A lone phenylalanine is the only aromatic residue in the binding site on this target, a four helix bundle protein from Aquirufa antheringensis. It shares a mostly helical surface with leucines, isoleucines, threonines and several charged residues.

Target sequence: MMTENPALTKSFDFSLKMVSLCRKLIYEDKEFVLGKQLLRCSTSNGANLEEAIGGFSRNDFKYKISIAYKEARETHYWIRLLMRSKILSGEEGCSALKDLEELLKILTATLKTLNKERF

Starting binder, a minibinder of 94 residues: SDDSDDDRRRRLRRAMRIANRAARELKANPGLSRAERRRVIEEAMDRALAEGISDQVMVFFLSAYLSGGGDDDDDEVNLAIIRAVYQERARRRQ

Predicted starting complex, target first:
Amino acid sequence: MMTENPALTKSFDFSLKMVSLCRKLIYEDKEFVLGKQLLRCSTSNGANLEEAIGGFSRNDFKYKISIAYKEARETHYWIRLLMRSKILSGEEGCSALKDLEELLKILTATLKTLNKERF
Amino acid sequence: SDDSDDDRRRRLRRAMRIANRAARELKANPGLSRAERRRVIEEAMDRALAEGISDQVMVFFLSAYLSGGGDDDDDEVNLAIIRAVYQERARRRQ
């Protein structure tokens, strides 16, 4: 099962957490615009990673990892923004950031290796 | 879907097991020299390549297994060696 890889497992679990979190933002807090943006980028990170590994992508592996990284960075920005604006609770926000930062560590290490230059 | 897709998935799973074994060997033996760590990583990449799994994919698998567990001082050393090994292999292919 493909979920034996810690990065793929962490990415999928992060996506599940973010789906739940964003549904609360959208349907309970009525934050339609920012909630939708967060939902898109936070789940797109995992989808791009799975496509890169699954071998069904027409794009090269490095390109898909780069997109996953970019979406994870955007997700990190929105979570911090929502926390500072007090739309997202500190507890939920910090929990999400910790998980995301683990993924970013892996993606950063991968891209540093695949690239000769800094990101 | 067809049988070739299932075969590709099996090869990916074997490559992940190769990467996991290599990562565990590096973590279990913190006294390994740089040259010994390079050999572990190079052998893992060679085995995965025999399964049709690129060095790029193996960099991701190795990086995930080495950096996914928390703060380990050896993780940065191992990641730097993966980088050096990958870049040398990439240059040789050009």
């Amino acid at each position: 099962m493909m979920t034996e890889n810690p990065a793929l497992t962490k990415s999928f679990d992060f996506s599940l957490k973010m789906v739940s979190l964003c549904r609360k933002l959208i349907y309970e807090d009525k934050e339609f615009v920012l909630g939708k943006q967060l939902l898109r980028c936070s789940t797109s990170n995992g989808a791009n990673l799975e496509e890169a590994i699954g071998g069904f992508s027409r794009n090269d592996f490095k390109y898909k990892i780069s997109i996953a990284y970019k979406e994870a960075r955007e997700t990190h920005y929105w979570i911090r923004l929502l926390m500072r604006s007090k739309i997202l609770s500190g507890e939920e926000g910090c929990s999400a950031l910790k998980d995301l930062e683990e993924l970013l560590k892996i993606l950063t290490a991968t891209l540093k290796t695949l690239n000769k230059e800094r990101f | 879907s067809d049988d070739s897709d299932d075969d590709r998935r099996r090869r990916l799973r074997r490559a992940m097991r190769i990467a996991n074994r290599a990562a565990r060997e590096l973590k279990a033996n913190p006294g390994l020299s740089r040259a010994e760590r390079r050999r572990v990583i190079e052998e893992a990449m060679d085995r995965a390549l025999a399964e049709g799994i690129s060095d790029q994919v193996m960099v991701f698998f190795l990086s995930a297994y080495l950096s996914g567990g928390g703060d380990d001082d050896d993780d940065e050393v191992n990641l730097a060696i993966i980088r050096a090994v990958y870049q040398e292999r990439a240059r040789r292919r050009q």

All structures and changes in binding described here were predicted by computation, and none was confirmed by measurement.

At the start, the binder's third helix laid Phe60 against target Ala7, Leu49, Ile53, Phe61, Ile106 and Thr110, while its fourth helix covered target Ala109, Lys112, Thr113 and Leu114. Each design was made from, and compared with, the best one so far, called the reference. Edits always refer to binder positions.

## Design 1: Q56D/Q87R

Given Q56D/Q87R, predicted binding to the target rose. In the binder's third helix, Asp56 lay against target Phe61 and Leu114 just as glutamine had. In the fourth, Gln87 had only grazed target Thr113 and Lys116, whereas Arg87 hydrogen-bonded to the backbone of target Lys112 and Asn115. Arginine's reach and donor groups suit backbone carbonyls and may explain the gain, although this design did not separate the edits. Both were carried forward.

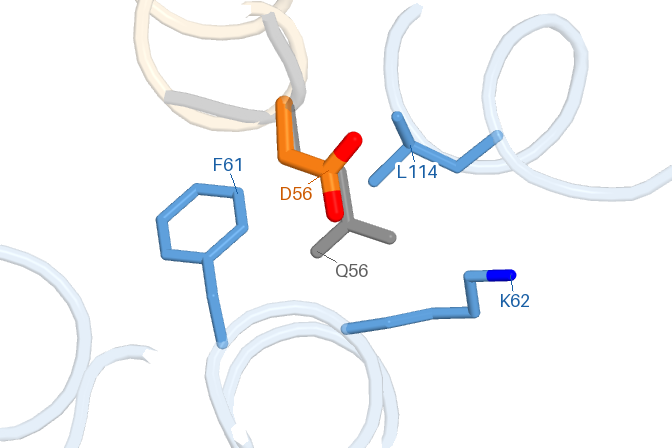
Q56D beside target Phe61, Lys62 and Leu114, with the old side chain gray, the new one orange and target residues blue. The close-ups each come from a single predicted structure, whose polar contacts are dashed; the text follows the consensus of the predictions, so the two can differ.

## Design 2: G52D/G69W

The predicted effect of G52D/G69W was to weaken binding. Binder position 52, in a loop, had no lasting target contact before or after. In the third helix, Gly69 had brushed target Lys105, but tryptophan found no partner, and binder Phe61 lost touch with target Asn5. These small changes explain little, though either glycine may have permitted a backbone shape that larger residues resist.

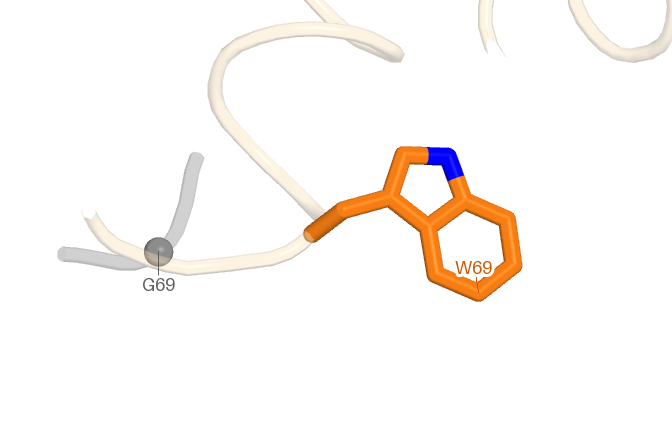
G69W, with the old binder laid onto the new pose and no target residue near enough to draw.

## Design 3: F60R/A64I

With F60R/A64I, computed binding went down sharply, and the binder could not be placed reliably on the target. Binder Phe60 had occupied the largely nonpolar patch around target Leu49, Ile53 and Phe61, while Ala64, a helical turn away, had touched target Ile106. Burying arginine's charge there would probably be costly, and isoleucine may have crowded position 64. Either could account for the loss.

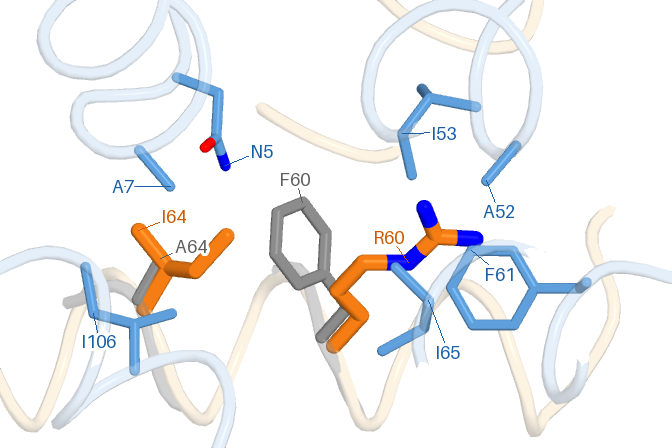
F60R/A64I laid onto the earlier design's pose, near target Asn5, Ala7, Ile53, Phe61 and Ile106.

## Design 4: F60Y/R87S

The binder bearing F60Y/R87S was predicted to stick far worse than the reference. Its Tyr60 hydrogen-bonded to the backbone of target Ala7 but gave up phenylalanine's contacts with target Phe61 and Ile65, suggesting that the ring shifted to accommodate its hydroxyl. The short Ser87 lost arginine's bonds to target Lys112 and Asn115. The new hydrogen bond evidently did not repay the combined losses.

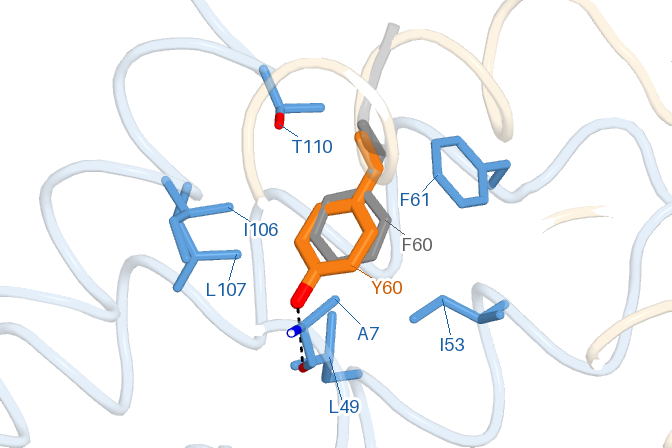
F60Y among target Ala7, Leu49, Ile53, Phe61, Ile106 and Thr110.

## Design 5: D56S/Y65F

Against the reference, D56S/Y65F likely lost on predicted binding. Binder Ser56 still met target Phe61 but no longer reached Leu114. Farther along the third helix, Phe65 rested on target Pro6 as tyrosine had. The shorter reach at position 56 is a plausible cause, but a cost from removing the tyrosine hydroxyl cannot be excluded.

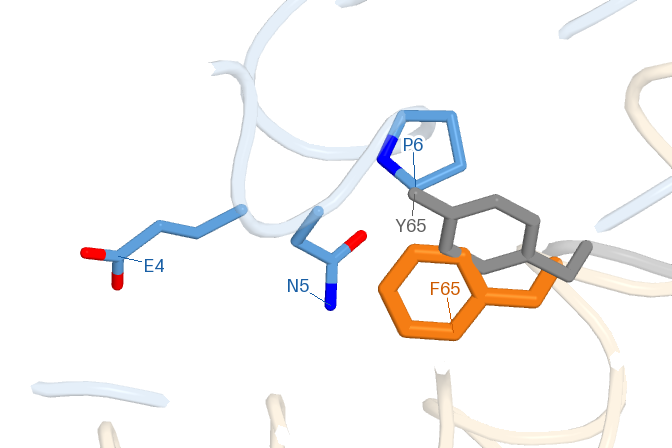
Y65F beside target Glu4, Asn5 and Pro6.

## Design 6: F61K/Y86F

Given F61K/Y86F, modelled binding dropped steeply, and no dependable complex emerged. The binder's own Phe61, in the third helix, had covered target Asn5 and Ile53, and its Tyr86, in the fourth, had covered target Thr113 and Leu114. A charged lysine seems a poor partner for isoleucine, but its effect was not separated from that of the missing hydroxyl at position 86.

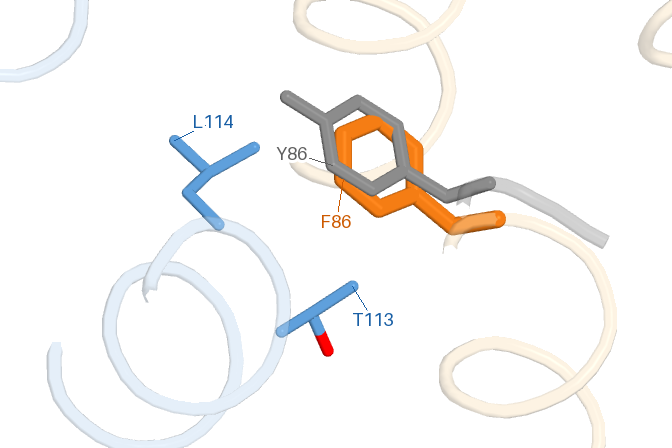
Y86F beside target Thr113 and Leu114.

## Design 7: R17A/F60A

What R17A/F60A did to predicted binding was weaken it greatly, leaving the binder's placement uncertain. Arg17, in the binder's first helix, had formed a salt bridge with target Glu4, and binder Phe60 had spanned the nonpolar patch. Alanine offers neither the charge for the former role nor the bulk for the latter, so both edits may have contributed.

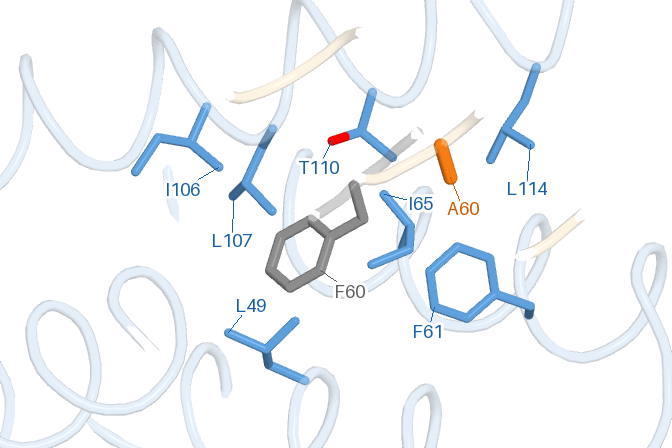
F60A facing target Leu49, Phe61, Ile65, Ile106 and Thr110.

## Design 8: S63N/R83G

With S63N/R83G, computed binding went far down. In the third helix, Ser63 had skimmed target Ile106, Ala109 and Thr110, and asparagine now hydrogen-bonded to that threonine. In the fourth, Arg83 had lain across target Lys112 and Thr113, whereas glycine scarcely reached the latter. Binder Val59, Leu79 and Arg87 also lost contacts with target Leu114, Ala109 and Lys112, respectively. Glycine tends to destabilize helices and may have loosened this whole flank.

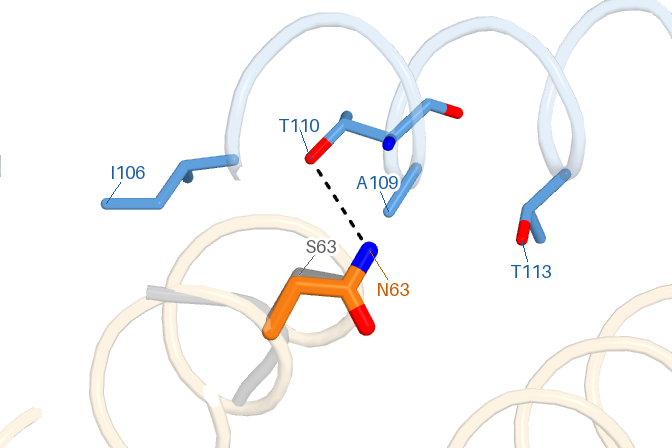
S63N near target Ile106, Ala109, Thr110 and Thr113.

## Design 9: A48G/S67I

The binder bearing A48G/S67I was expected to stick better than the reference. Position 48, in its second helix, made no persistent target contact in either form. In the third helix, Ser67 had met target Ile106, and isoleucine extended this to Lys105, whose long carbon chain can support nonpolar packing. Binder Arg8 and Tyr65 also gained hydrogen bonds to the backbone of target Gly54 and Thr3, respectively. The added packing is a reasonable explanation, though neither edit was tested alone. Both entered the reference.

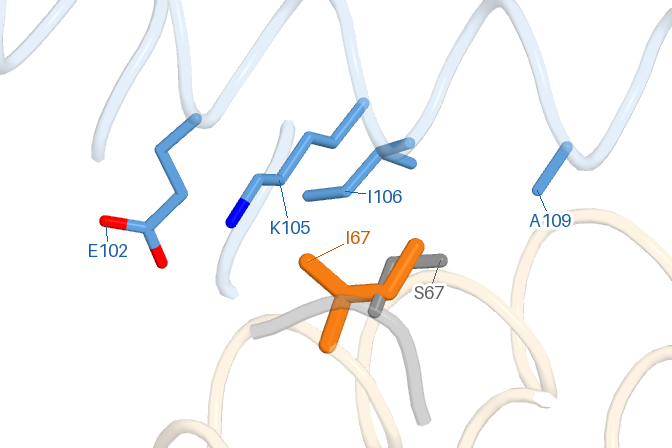
S67I beside target Glu102, Lys105, Ile106 and Ala109.

## Design 10: A64M/R83K

Against the new reference, A64M/R83K likely lost on computed binding. Binder Met64 kept alanine's contact with target Ile106 but exchanged Pro6 for Ala7, while binder Lys83 kept target Thr113 and left Lys112. Binder Phe60, Phe61 and Tyr65 lost contacts with target Ala7, Asn5 and Thr3, respectively. Methionine may have pushed the start of the target chain away, although the reduced packing at position 83 could also have mattered.

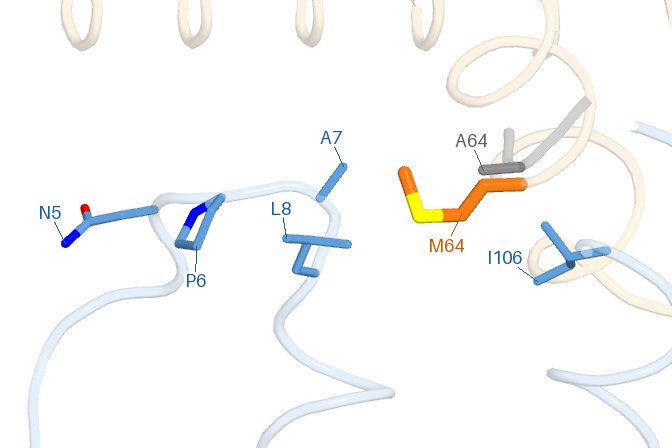
A64M among target Asn5, Pro6, Ala7 and Ile106.

## Design 11: V59I/R87Q

Given V59I/R87Q, predicted binding stayed about level, and the reference stood. In the third helix, Ile59 met target Thr110, Thr113 and Leu114, like the similarly branched valine. Binder Gln87 traded arginine's backbone bond at target Lys112 for packing against Lys116, and binder Arg8 and Tyr65 lost hydrogen bonds too. Either those bonds were worth little here or the larger isoleucine compensated.

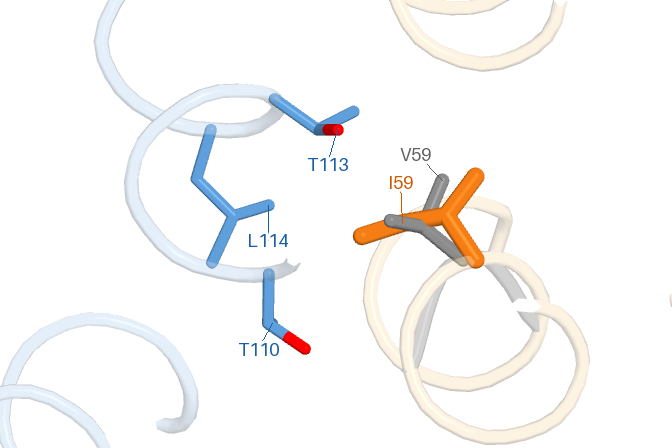
V59I against target Thr110, Thr113 and Leu114.

## Design 12: A64S

The modelled effect of A64S was to strengthen binding. Binder Ala64 had touched target Pro6 and Ile106; serine kept the latter contact and hydrogen-bonded to target Asn5. The gain came even though binder Arg8 and Tyr65 lost their bonds to target Gly54 and Thr3, and binder Phe61 left target Asn5. Serine probably suited this spot by offering a polar partner with little added bulk. The edit was carried forward.

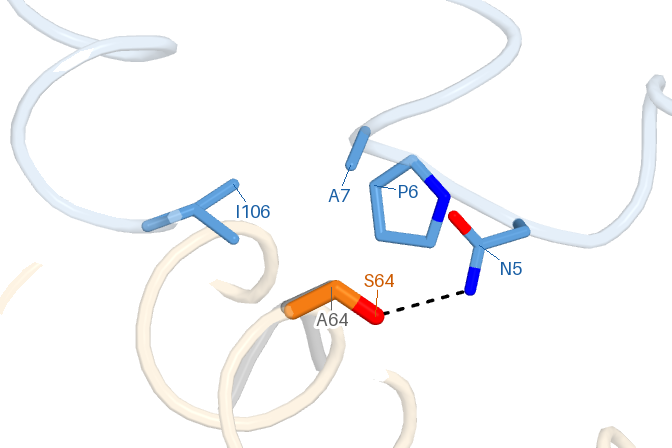
A64S near target Asn5, Pro6, Ala7 and Ile106.

## Design 13: D56Q

With D56Q, computed binding essentially stayed put. The restored glutamine lay against target Phe61 and Leu114 as aspartate had, so a negative charge seemed unnecessary here. This points indirectly to Q87R as the source of the gain in the first design, although the surrounding sequence had since changed. The reference kept Asp56.

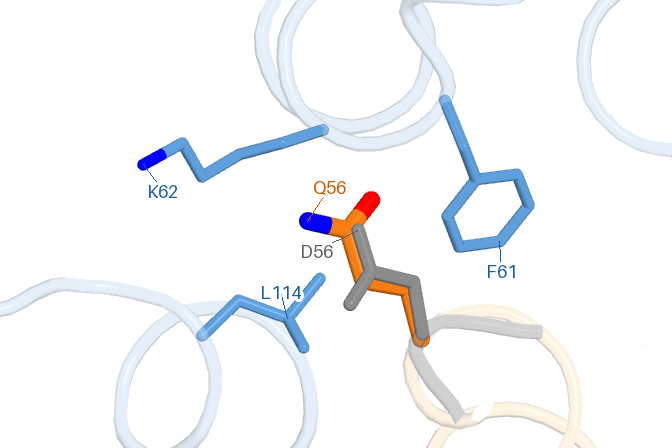
D56Q beside target Phe61, Lys62 and Leu114.

## Design 14: R13H

The binder bearing R13H was predicted to stick about as well as the reference. In its first helix, Arg13 had only glanced off target Met1 and Glu4, and histidine made similarly faint contact with target Thr3. The position was probably too peripheral for the exchange to matter, and the edit was not kept.

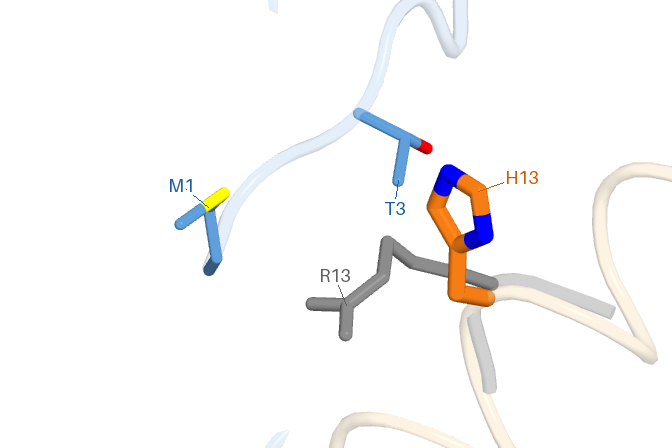
R13H near target Met1 and Thr3.

## Design 15: V59L/Y65L

Against the reference, V59L/Y65L likely lost on predicted binding, by a wide margin. Binder Leu59 retained target Thr113 and Leu114 but lost Thr110. Binder Tyr65 had bonded to the backbone of target Glu4 and covered Glu4, Asn5 and Pro6, of which leucine kept only the proline. Binder Leu79 and Arg83 also left target Ala109 and Lys112, and new contacts elsewhere did not compensate. Leucine branches farther from the backbone than valine or isoleucine and may have fitted position 59 poorly, though it was not tested alone.

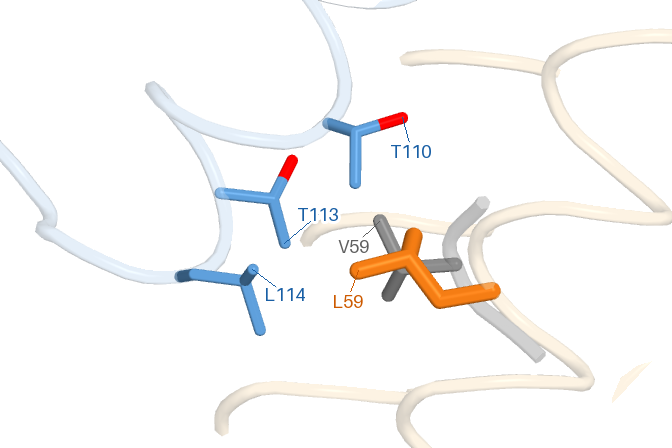
V59L beside target Thr110, Thr113 and Leu114.

## Design 16: D71E

Given D71E, modelled binding held roughly level. From a binder loop, aspartate and glutamate alike only brushed target Lys105. The longer side chain produced no salt bridge despite the opposite charges, perhaps because both stayed mobile and hydrated. The reference was unchanged.

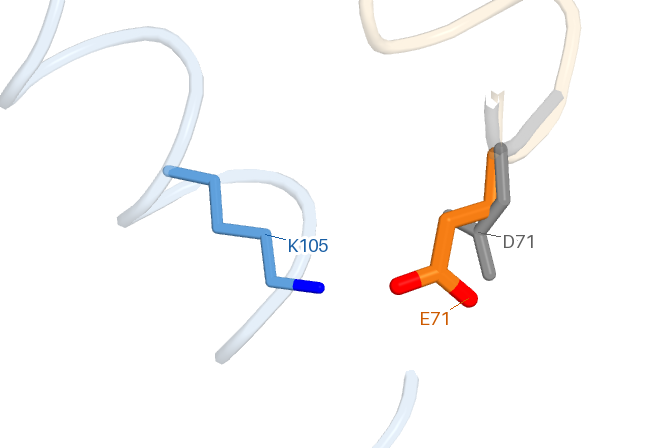
D71E near target Lys105.

## Design 17: F60I/I67L

What F60I/I67L did to predicted binding was leave it much as it was. Binder Ile60 kept target Phe61 and Thr110 but no longer reached Ala7, Leu49, Ile53 or Ile106, while binder Leu67 preserved the contacts with target Lys105 and Ile106. Binder Ser64 settled against target Pro6 and Ala7, and binder Tyr65 left target Glu4. A sizeable nonpolar residue at position 60 thus seemed sufficient without a ring, possibly helped by these adjustments. Neither edit was retained.

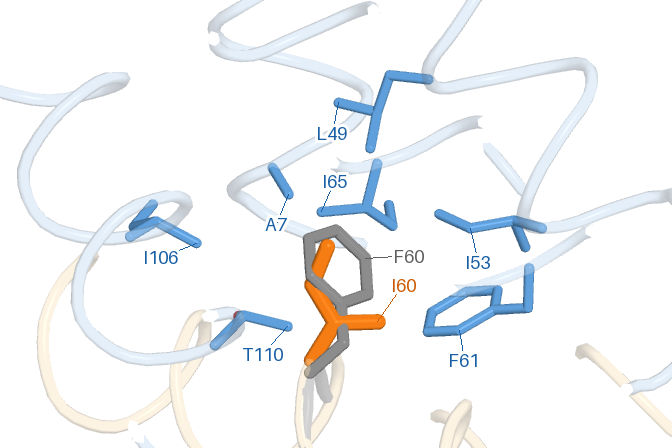
F60I among target Ala7, Leu49, Ile53, Phe61, Ile106 and Thr110.

## Design 18: Y65A

With Y65A, computed binding stayed about where it was. Alanine gave up tyrosine's contacts with target Glu4 and Asn5 and hardly reached Pro6, and binder Arg87 lost its bond to target Asn115. However, binder Met16 and Asn20 gained contacts with target Glu4, and binder Ser64 bonded to the backbone of target Ala7. The tyrosine appeared dispensable, perhaps because other residues took over, but the reference stood.

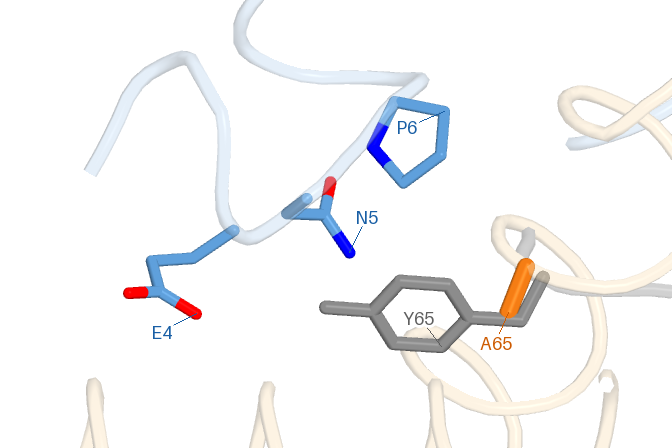
Y65A beside target Glu4, Asn5 and Pro6.

## The final design and the site's preferences

The best overall was design 12, which carried A48G/Q56D/A64S/S67I/Q87R and was predicted to bind far better than the start, in a confidently modelled complex.

Final sequence: SDDSDDDRRRRLRRAMRIANRAARELKANPGLSRAERRRVIEEAMDRGLAEGISDDVMVFFLSSYLIGGGDDDDDEVNLAIIRAVYRERARRRQ

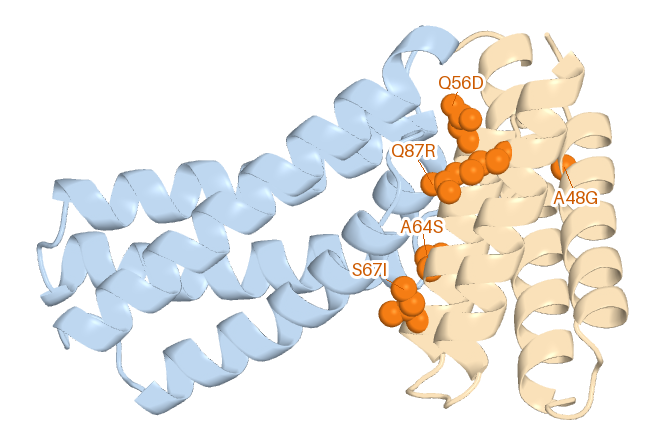
The whole final complex, with the target pale blue, the binder pale orange and side chains that differ from the start as orange spheres.

The predictions favored a nonpolar center on the binder's third helix. Position 60 took phenylalanine, or isoleucine alongside Leu67, against target Phe61 and Thr110. Position 59 took valine or isoleucine against target Thr110, Thr113 and Leu114, and position 67 an aliphatic residue against target Lys105 and Ile106. The clearest single preference was for a small hydrogen-bonding serine at 64, facing target Asn5, while aspartate and glutamine served equally at 56.

Around that center, the favored design kept binder Phe61 on target Ile53 and binder Arg17 paired with target Glu4. Its fourth helix laid Leu79, Arg83 and Tyr86 along the target stretch from Ala109 to Leu114, with binder Arg87 bonding to the target backbone, probably a useful rather than essential contact.

The warnings all came from paired edits and are correspondingly less certain. The predictions disfavored binders with a charged, hydroxyl-bearing or tiny residue at 60, a bulky one at 64, leucine at 59, serine at 56, lysine at 61 together with phenylalanine at 86, or glycine or lysine in place of Arg83.